# Editing an antibody Fv against a Catonella DUF3791 protein

The target is a DUF3791 domain-containing protein from Catonella.

Target sequence: MNAHPILLQKKYARIVVSYAKERNKTVEEALDYFYHSIVYTLMSKGISDMHCMSDAYLVEELILRENEPNRIPRKDE

Starting Fv, with heavy (H:) and light (L:) chains each numbered sequentially: VH: QVQLVQSGAEVKKPGSSVKVSCKASGYTFTDHEIHWVRQAPGQGLEWIGYISPAYGSAEYNQNFKDKATITADESTNTAYMELSSLRSEDTAFYFCARLRTDDDYWGQGTTVTVSS VL: DIQLTQSPSSLSASVGDRVTMSCKSSQSLYDDELRQNLLAWYQQKPGKAPKLLIYWASSLQSGVPSRFSGSGSGTDFTLTISSLQPEDIATYYCHQFSSGYTFGGGTKLEIK

Predicted complex (target, then binder):
Amino acid sequence: MNAHPILLQKKYARIVVSYAKERNKTVEEALDYFYHSIVYTLMSKGISDMHCMSDAYLVEELILRENEPNRIPRKDE
Amino acid sequence: QVQLVQSGAEVKKPGSSVKVSCKASGYTFTDHEIHWVRQAPGQGLEWIGYISPAYGSAEYNQNFKDKATITADESTNTAYMELSSLRSEDTAFYFCARLRTDDDYWGQGTTVTVSS
Amino acid sequence: DIQLTQSPSSLSASVGDRVTMSCKSSQSLYDDELRQNLLAWYQQKPGKAPKLLIYWASSLQSGVPSRFSGSGSGTDFTLTISSLQPEDIATYYCHQFSSGYTFGGGTKLEIK
């Protein structure tokens, strides 16, 4: 995985904040959910280009996995 | 539809350099890495490296870090691979590819011939 | 670096035969968090770009005939063609994406 560490950390922060706003969660709740999610695992490992996907795509992935935590990531079409 | 279109065949002298382009269309360019893979005549596939256009950064196979330079231009949705100090062993077919776990798109390939 | 060793390097079989080929990894490709093997199989026909057949070691890509299957876990993986067809003439590559990106040396399949 080849992402600048600072840019990737900023992206994580944006995703957590955006998810918290959209789902009416505290930042603390969103942080805990994100860092235990398969979305974070895929992003941190650079798998399925997840670390490259838009913030909006990734927030939607977090929302979709609230009830289906192990679903396969959406294809880009 | 997703499409990767590469520049045309190149014939080069040893010691020179070559820059191959890979123009992407049909998707958001910054959402995906672009990989480069080579195949010498009669040989297998060899991963060269990739670029993340979102981060403007490249990662290389250790064997190519002093040979290849991979870049991207967001304004033209184009990835580039430059090979320096060409040798006859660099004669190969070169692919760009978008390689996701469950999805793949390949350029048509570019022949680079280094005449010794 | 993860090395992938494919065997045999070439293989000749008749139409209708069951064909198997092996890919062995120098390190385990199983990811405990994803519960998946980070291995894929590609088919390459002469003069063409490779095409993805199998991902997650055993998941069949859309549009790939069901006679193709992948099995194995950890370090030992197998691609199987249950009933070989003439259009299956190709070289088959395993590919890992656990640490870096590596292709195996390939298995060239010919029909006799």

All structures and binding effects here are computed predictions, and none has been measured in an experiment.

## Design 1

Problem: The edit is H:p.Ala58Ser, in CDR-H2, where the alanine only grazes target Asn2. What does adding a hydroxyl do?

Solution: The predicted effect is neutral, and the starting design stays. The serine finds no steady partner, and H:Glu59 loses its hydrogen bond to the backbone of target Met1. The hydroxyl seems to have little to offer here.

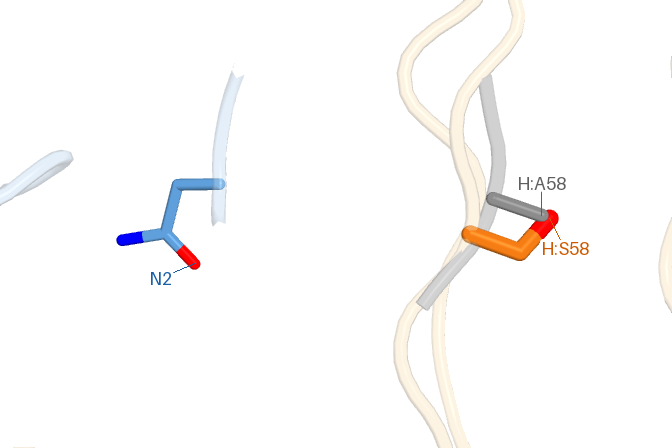
H:p.Ala58Ser beside target Asn2, with the old side chain gray, the new one orange and target residues blue. In every panel, a dashed line is a polar contact in that particular model; some don't hold up in repeat predictions, and the text doesn't count them.

## Design 2

Problem: In CDR-H1, H:Glu33 lies against target Asp49 and His51 and hydrogen-bonds with both, although it shares the aspartate's negative charge. How does H:p.Glu33Trp fare?

Solution: It ranks far worse and is dropped. No reliable binding pose emerges. Any relief from charge repulsion is probably outweighed by the indole's bulk or the loss of glutamate's polar contacts.

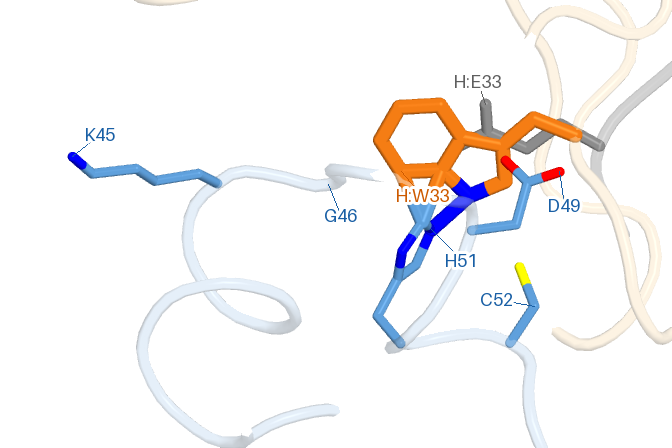
H:p.Glu33Trp with target Asp49, His51 and Cys52.

## Design 3

Problem: H:Ile34 in CDR-H1 has no steady target contact. H:Arg100 in CDR-H3 rests on target Ser48 and hydrogen-bonds to Tyr57 and the backbones of Ser48 and Arg74. What follows from H:p.Ile34Thr + H:p.Arg100Pro?

Solution: The pair underperforms in silico and is not kept. Neither new residue holds a target contact, and H:His32 lets go of target Asp76. Gains elsewhere, including a hydrogen bond from L:Tyr55 to target Ser48, apparently fail to compensate. This design alone cannot divide the blame between the edits.

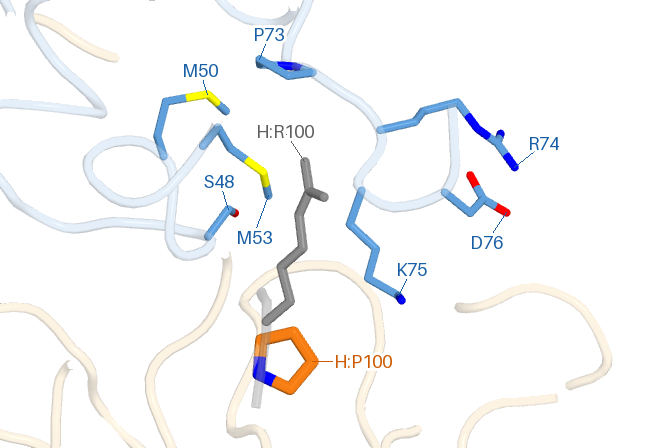
H:p.Arg100Pro with target Ser48, Arg74 and Asp76.

## Design 4

Problem: H:Ser52 in CDR-H2 brushes target Asn2 and Cys52. What happens when H:p.Ser52Gly removes its side chain?

Solution: The predicted effect is strongly negative, so serine stays. The complex cannot be modelled with confidence. Glycine may loosen the loop or leave a gap, costs that the serine's faint contacts would not reveal.

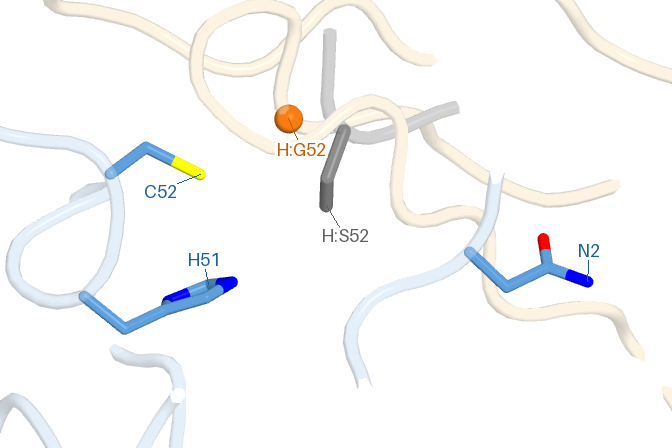
H:p.Ser52Gly near target Asn2, His51 and Cys52.

## Design 5

Problem: Now H:p.Arg100Pro comes alone, replacing the arginine that bonds to target Ser48, Tyr57 and Arg74. How does it compare with the starting design?

Solution: It ranks worse and is set aside, with no dependable pose to inspect. The proline is therefore unfavorable even without the edit at H:Ile34. It probably costs the arginine's long reach and hydrogen-bond donors, and its ring may also constrain CDR-H3.

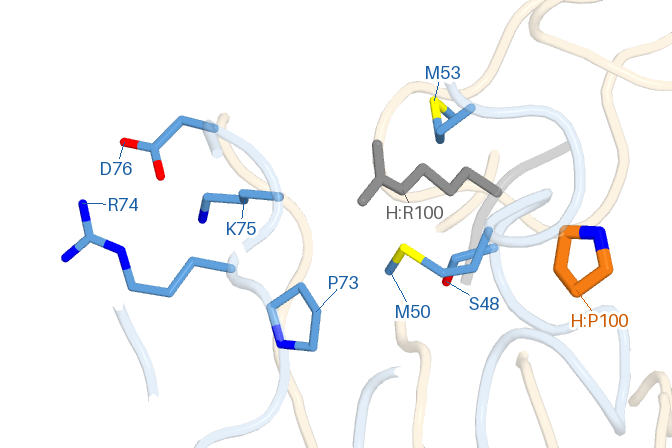
H:p.Arg100Pro with target Ser48, Met53 and Arg74.

## Design 6

Problem: L:Glu33 in CDR-L1 leans on target Thr41 and forms a salt bridge with Lys45. Does shortening it through L:p.Glu33Asp matter?

Solution: The ranking is about the same, and glutamate is retained. Aspartate keeps the salt bridge and rests against target Lys45 instead of Thr41, while H:Glu33 loses contacts with target Asp49. The flexible lysine can apparently meet an acid of either length.

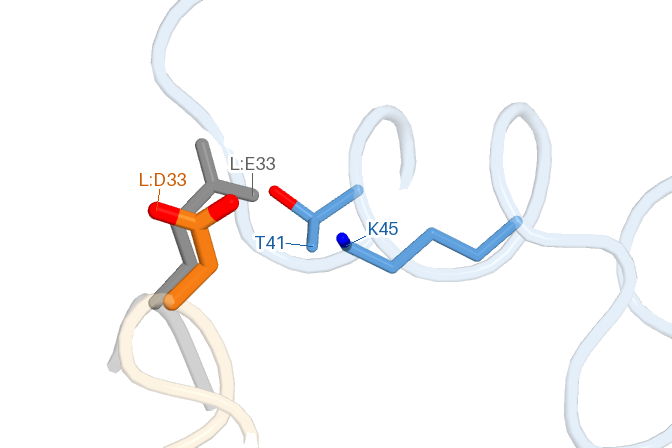
L:p.Glu33Asp with target Thr41 and Lys45.

## Design 7

Problem: H:Ser52 lightly touches target Asn2 and Cys52. H:Asp102 in CDR-H3 lies against target Lys75 and makes a backbone hydrogen bond with it. What does H:p.Ser52Ala + H:p.Asp102Glu do?

Solution: The pair outperforms the start in silico and becomes the best design so far. Alanine keeps the same faint contacts, while glutamate hydrogen-bonds to target Ser48 and meets Pro73. H:His32 and H:Arg100 also settle against target Met53, and L:Trp56 against target Ile47. The acid's longer reach is a plausible cause, but the edits arrive together and neither can yet take the credit.

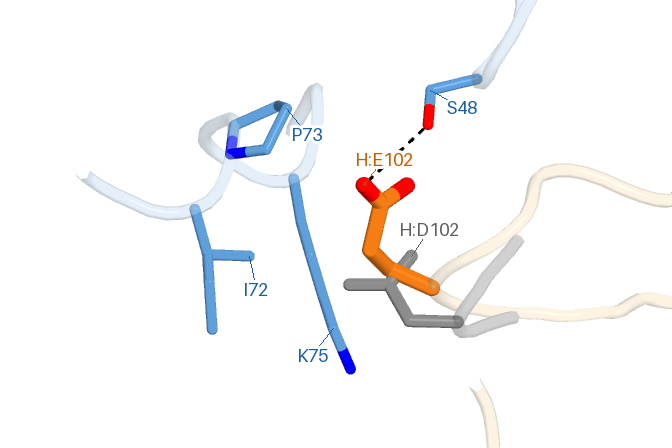
H:p.Asp102Glu with target Ser48, Pro73 and Lys75.

## Design 8

Problem: H:Thr101 in CDR-H3 hydrogen-bonds to target Ser48. H:p.Thr101Val exchanges its hydroxyl for a methyl while preserving the branched shape. Which way does the prediction go?

Solution: The design ranks better, and valine is carried forward. It nestles against target Ser48, which gains a hydrogen bond from H:Arg100. H:Glu102 now meets target Arg74, and L:Gln36 meets target Ile72, although polar links to target Asp76 and the Arg74 backbone are lost. A nonpolar residue may suit this spot because its neighbors can satisfy the serine's hydroxyl.

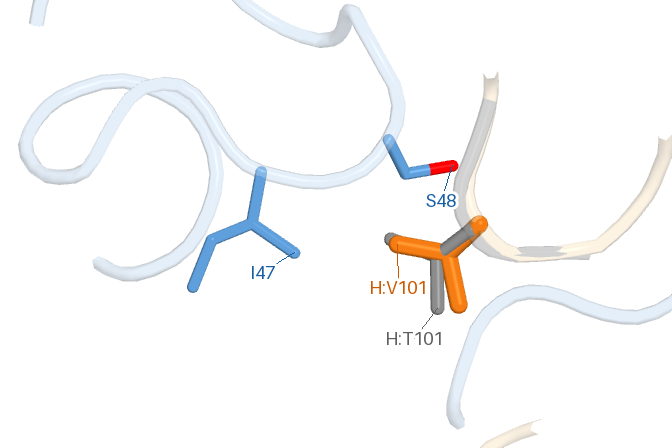
H:p.Thr101Val beside target Ile47 and Ser48.

## Design 9

Problem: H:Asp103 in CDR-H3 makes only glancing contact with target Lys75. What comes of H:p.Asp103Asn, which keeps the size and removes the charge?

Solution: It underperforms by a wide margin in silico, so aspartate stays. Asparagine skims target Asp76 instead, and H:Arg100 loses a hydrogen bond to target Ser48 and its contact with Met53. Attraction to the lysine probably matters more than the slight contact suggests, since charges act at a distance.

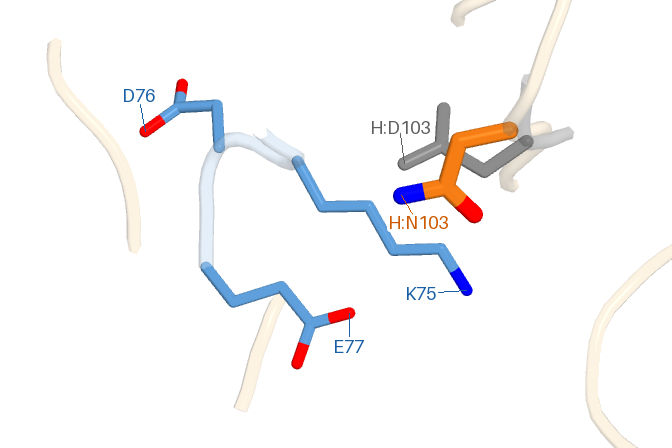
H:p.Asp103Asn with target Lys75, Asp76 and Glu77.

## Design 10

Problem: H:Tyr50 in CDR-H2 lies against target Asn2 and hydrogen-bonds to its backbone. What is the effect of H:p.Tyr50Ser?

Solution: The predicted effect is positive, making this the best design so far. Serine engages target Asn2 through both backbone and side-chain hydrogen bonds. H:Glu59 gains a backbone hydrogen bond with the same residue, and H:Tyr55 extends its contacts to target His4 and Leu8. Removing the ring likely lets the target's N-terminus sit more snugly against the loop.

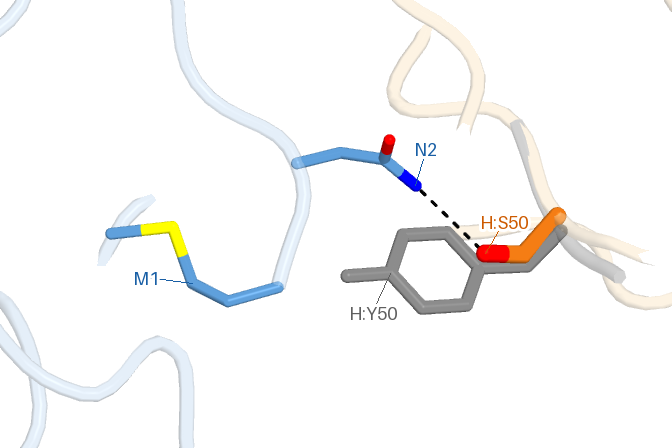
H:p.Tyr50Ser with target Met1 and Asn2.

## Design 11

Problem: H:Glu33 bonds with target Asp49 and His51. H:Tyr55 in CDR-H2 sits among target Ala3, His4, Leu7, Leu8, His51 and Cys52, and hydrogen-bonds to the His51 backbone. How does H:p.Glu33Leu + H:p.Tyr55Asp rank?

Solution: It ranks far worse, yields no trustworthy pose and is discarded. Leucine cannot make side-chain hydrogen bonds, and aspartate puts a short, charged group where a ring covered partly hydrophobic surface. Either edit, or both, could be responsible.

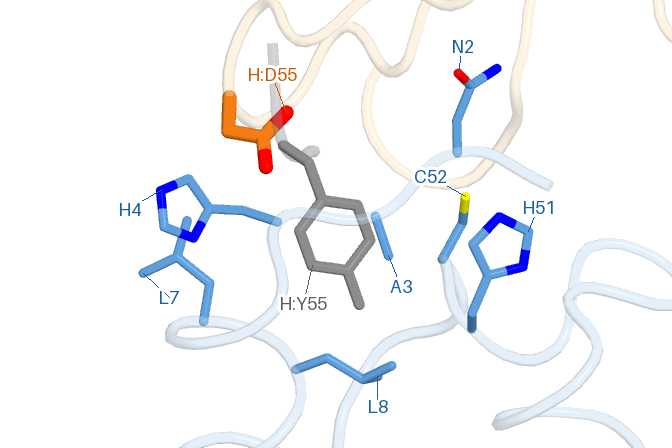
H:p.Tyr55Asp laid onto the earlier design's pose, with target His4, Leu7, Leu8 and His51.

## Design 12

Problem: H:Glu102 now hydrogen-bonds to target Ser48 and runs along Pro73, Arg74 and Lys75. What if H:p.Glu102Asp restores the starting residue?

Solution: The predicted effect is negative, and glutamate remains. Aspartate contacts only target Lys75, and L:Tyr55 loses its bond to that residue's backbone. This isolates one edit from Design 7 and supports the idea that the extra methylene helps the acid reach target Ser48.

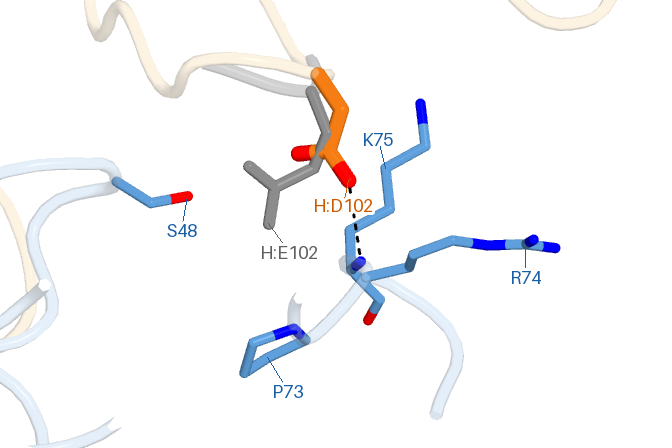
H:p.Glu102Asp with target Ser48, Pro73, Arg74 and Lys75.

## Design 13

Problem: H:Val101 rests against target Ser48. What does trimming it with H:p.Val101Ala do?

Solution: The two designs rank about level, so valine is kept. Alanine makes a backbone hydrogen bond with target Ser48, while H:Arg100 gives up a bond to that serine. Valine's advantage over threonine thus seems to owe more to removing the hydroxyl than to hydrophobic bulk.

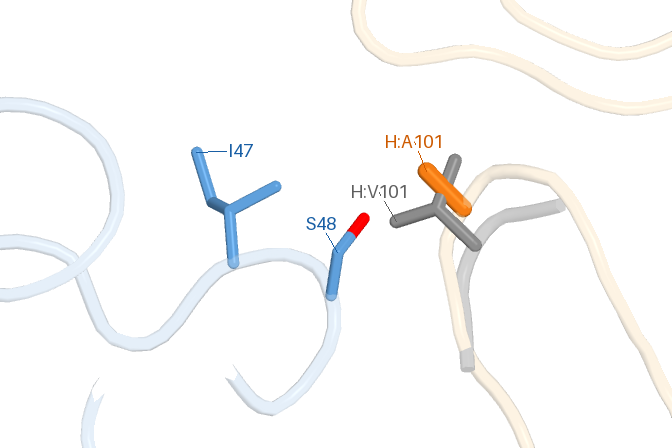
H:p.Val101Ala beside target Ile47 and Ser48.

## Design 14

Problem: H:Glu59 in CDR-H2 holds target Met1 and Asn2 through hydrogen bonds involving backbone atoms. L:Asp31 in CDR-L1 forms a salt bridge with target Lys45. What results from H:p.Glu59Val + L:p.Asp31Asn?

Solution: The predicted effect is large and negative, and neither edit is kept. The binding pose is too uncertain to interpret. Each edit removes an acid from a polar contact, which could explain the result, but their shares cannot be separated.

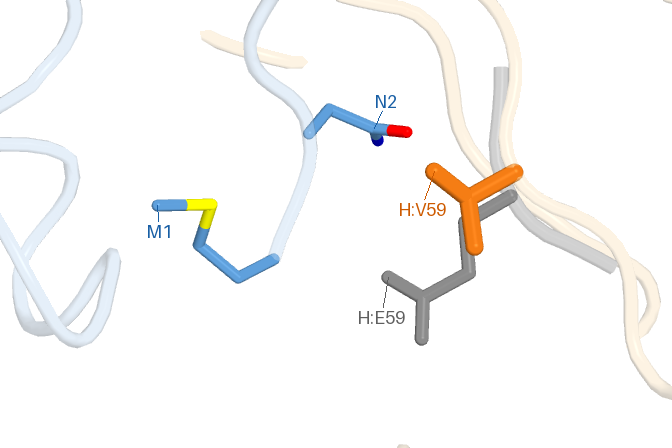
H:p.Glu59Val laid onto the earlier design's pose, with target Met1 and Asn2.

## Design 15

Problem: L:Leu34 in CDR-L1 presses against Ile38, Thr41 and Leu42 on a target helix. How does that surface receive L:p.Leu34Arg?

Solution: The design underperforms severely in silico, and leucine stays. No convincing arrangement of the complex is found. Arginine probably suffers from bringing a charge onto a largely hydrophobic patch, and nearby target Lys45 may repel it.

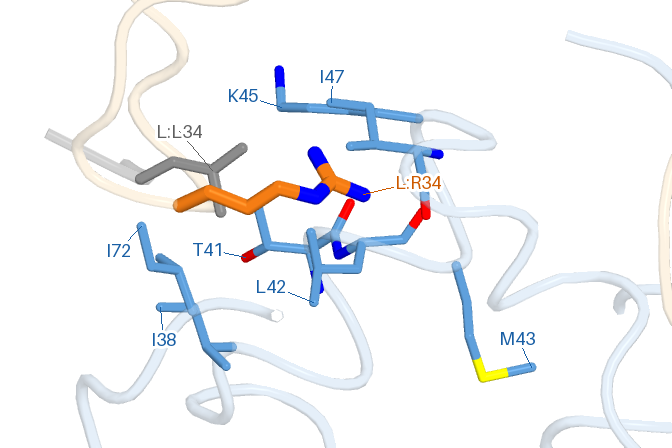
L:p.Leu34Arg laid onto the earlier design's pose, with target Ile38, Thr41, Leu42 and Lys45.

## Design 16

Problem: In the best design so far, H:Ala52 sits against target Asn2. What happens when H:p.Ala52Thr adds a hydroxyl and a methyl?

Solution: The design ranks far worse and is dropped. Threonine only grazes target Asn2, His51 and Cys52. H:Ser50 loses its hydrogen bonds to target Asn2, and H:Tyr55 parts from target Leu8. The branched side chain likely crowds the target's N-terminus out of position.

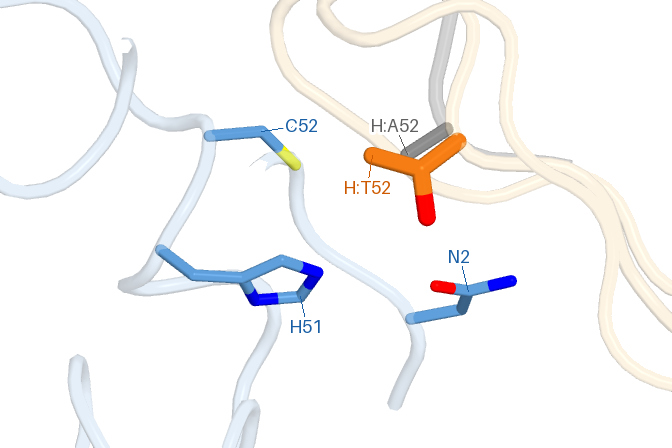
H:p.Ala52Thr with target Asn2, His51 and Cys52.

## Design 17

Problem: H:His32 in CDR-H1 touches target Asp49 and hydrogen-bonds to it. Does the change of ring in H:p.His32Phe make a difference?

Solution: There is essentially no change in silico, and histidine is retained. Phenylalanine forfeits the hydrogen bond but lies against both target Asp49 and Met53. The added nonpolar contact may offset the lost polar one.

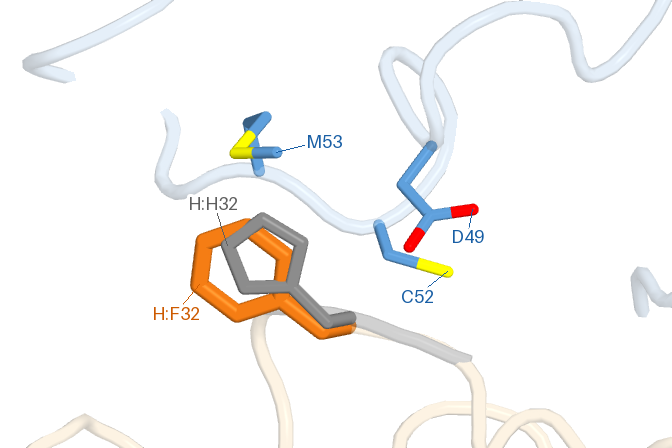
H:p.His32Phe with target Asp49, Cys52 and Met53.

## Design 18

Problem: H:p.Ala52Met replaces the methyl that meets target Asn2 with a long, flexible, unbranched side chain. How does it fare?

Solution: The predicted effect is sharply negative, so alanine stays. Methionine reaches target His4, His51 and Cys52, but H:Ser50 again loses its bonds to target Asn2. Together with the glycine and threonine results, this suggests a site that needs a side chain yet has room only for a small one.

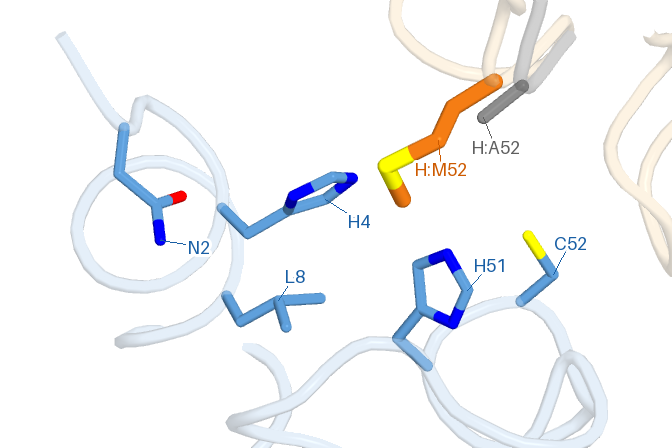
H:p.Ala52Met with target Asn2, His4, His51 and Cys52.

## What this target wants from a binder

The best design overall is Design 10, which carries H:p.Tyr50Ser + H:p.Ser52Ala + H:p.Thr101Val + H:p.Asp102Glu. It ranks far better than the start, and its interface is predicted with confidence.

Final sequence: VH: QVQLVQSGAEVKKPGSSVKVSCKASGYTFTDHEIHWVRQAPGQGLEWIGSIAPAYGSAEYNQNFKDKATITADESTNTAYMELSSLRSEDTAFYFCARLRVEDDYWGQGTTVTVSS VL: DIQLTQSPSSLSASVGDRVTMSCKSSQSLYDDELRQNLLAWYQQKPGKAPKLLIYWASSLQSGVPSRFSGSGSGTDFTLTISSLQPEDIATYYCHQFSSGYTFGGGTKLEIK

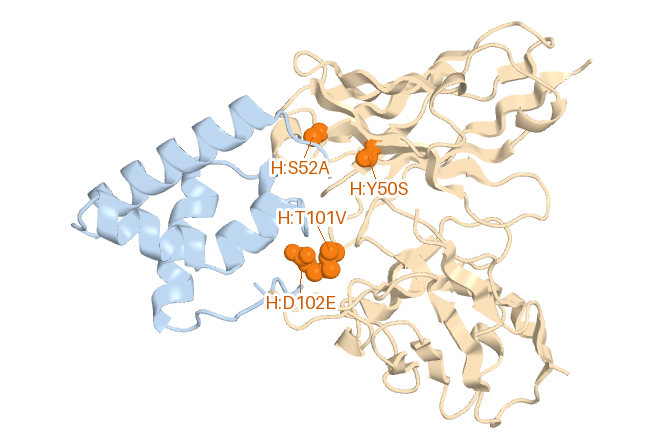
The whole final complex, with the target pale blue, the binder pale orange and the side chains that differ from the start as orange spheres.

At the target's N-terminus, the predictions favor small residues: H:Ser50 to hydrogen-bond with target Asn2, and H:Ala52 to fit beside it. Around them, H:Glu59 holds target Met1 and Asn2, the ring of H:Tyr55 covers target Leu7, Leu8 and His51, and H:Glu33 bonds with target Asp49 and His51.

Around target Ser48 and the stretch from Pro73 to Lys75, they favor the hydrogen-bond donors of H:Arg100, valine or alanine at H:101, the longer acid at H:102 and a negative charge at H:103. In the final model, H:Asp103 forms a salt bridge with target Lys75.

On the light chain, they favor hydrophobic L:Leu34 against target Ile38 and Leu42, with acids at L:31 and L:33 facing target Lys45. Either acid serves at L:33, much as histidine or phenylalanine serves at H:32.

The predictions argue against glycine, threonine or methionine at H:52, tryptophan at H:33, proline at H:100, asparagine at H:103 and arginine at L:34. They also disfavor H:p.Glu33Leu + H:p.Tyr55Asp and H:p.Glu59Val + L:p.Asp31Asn, though those edits are judged only as pairs.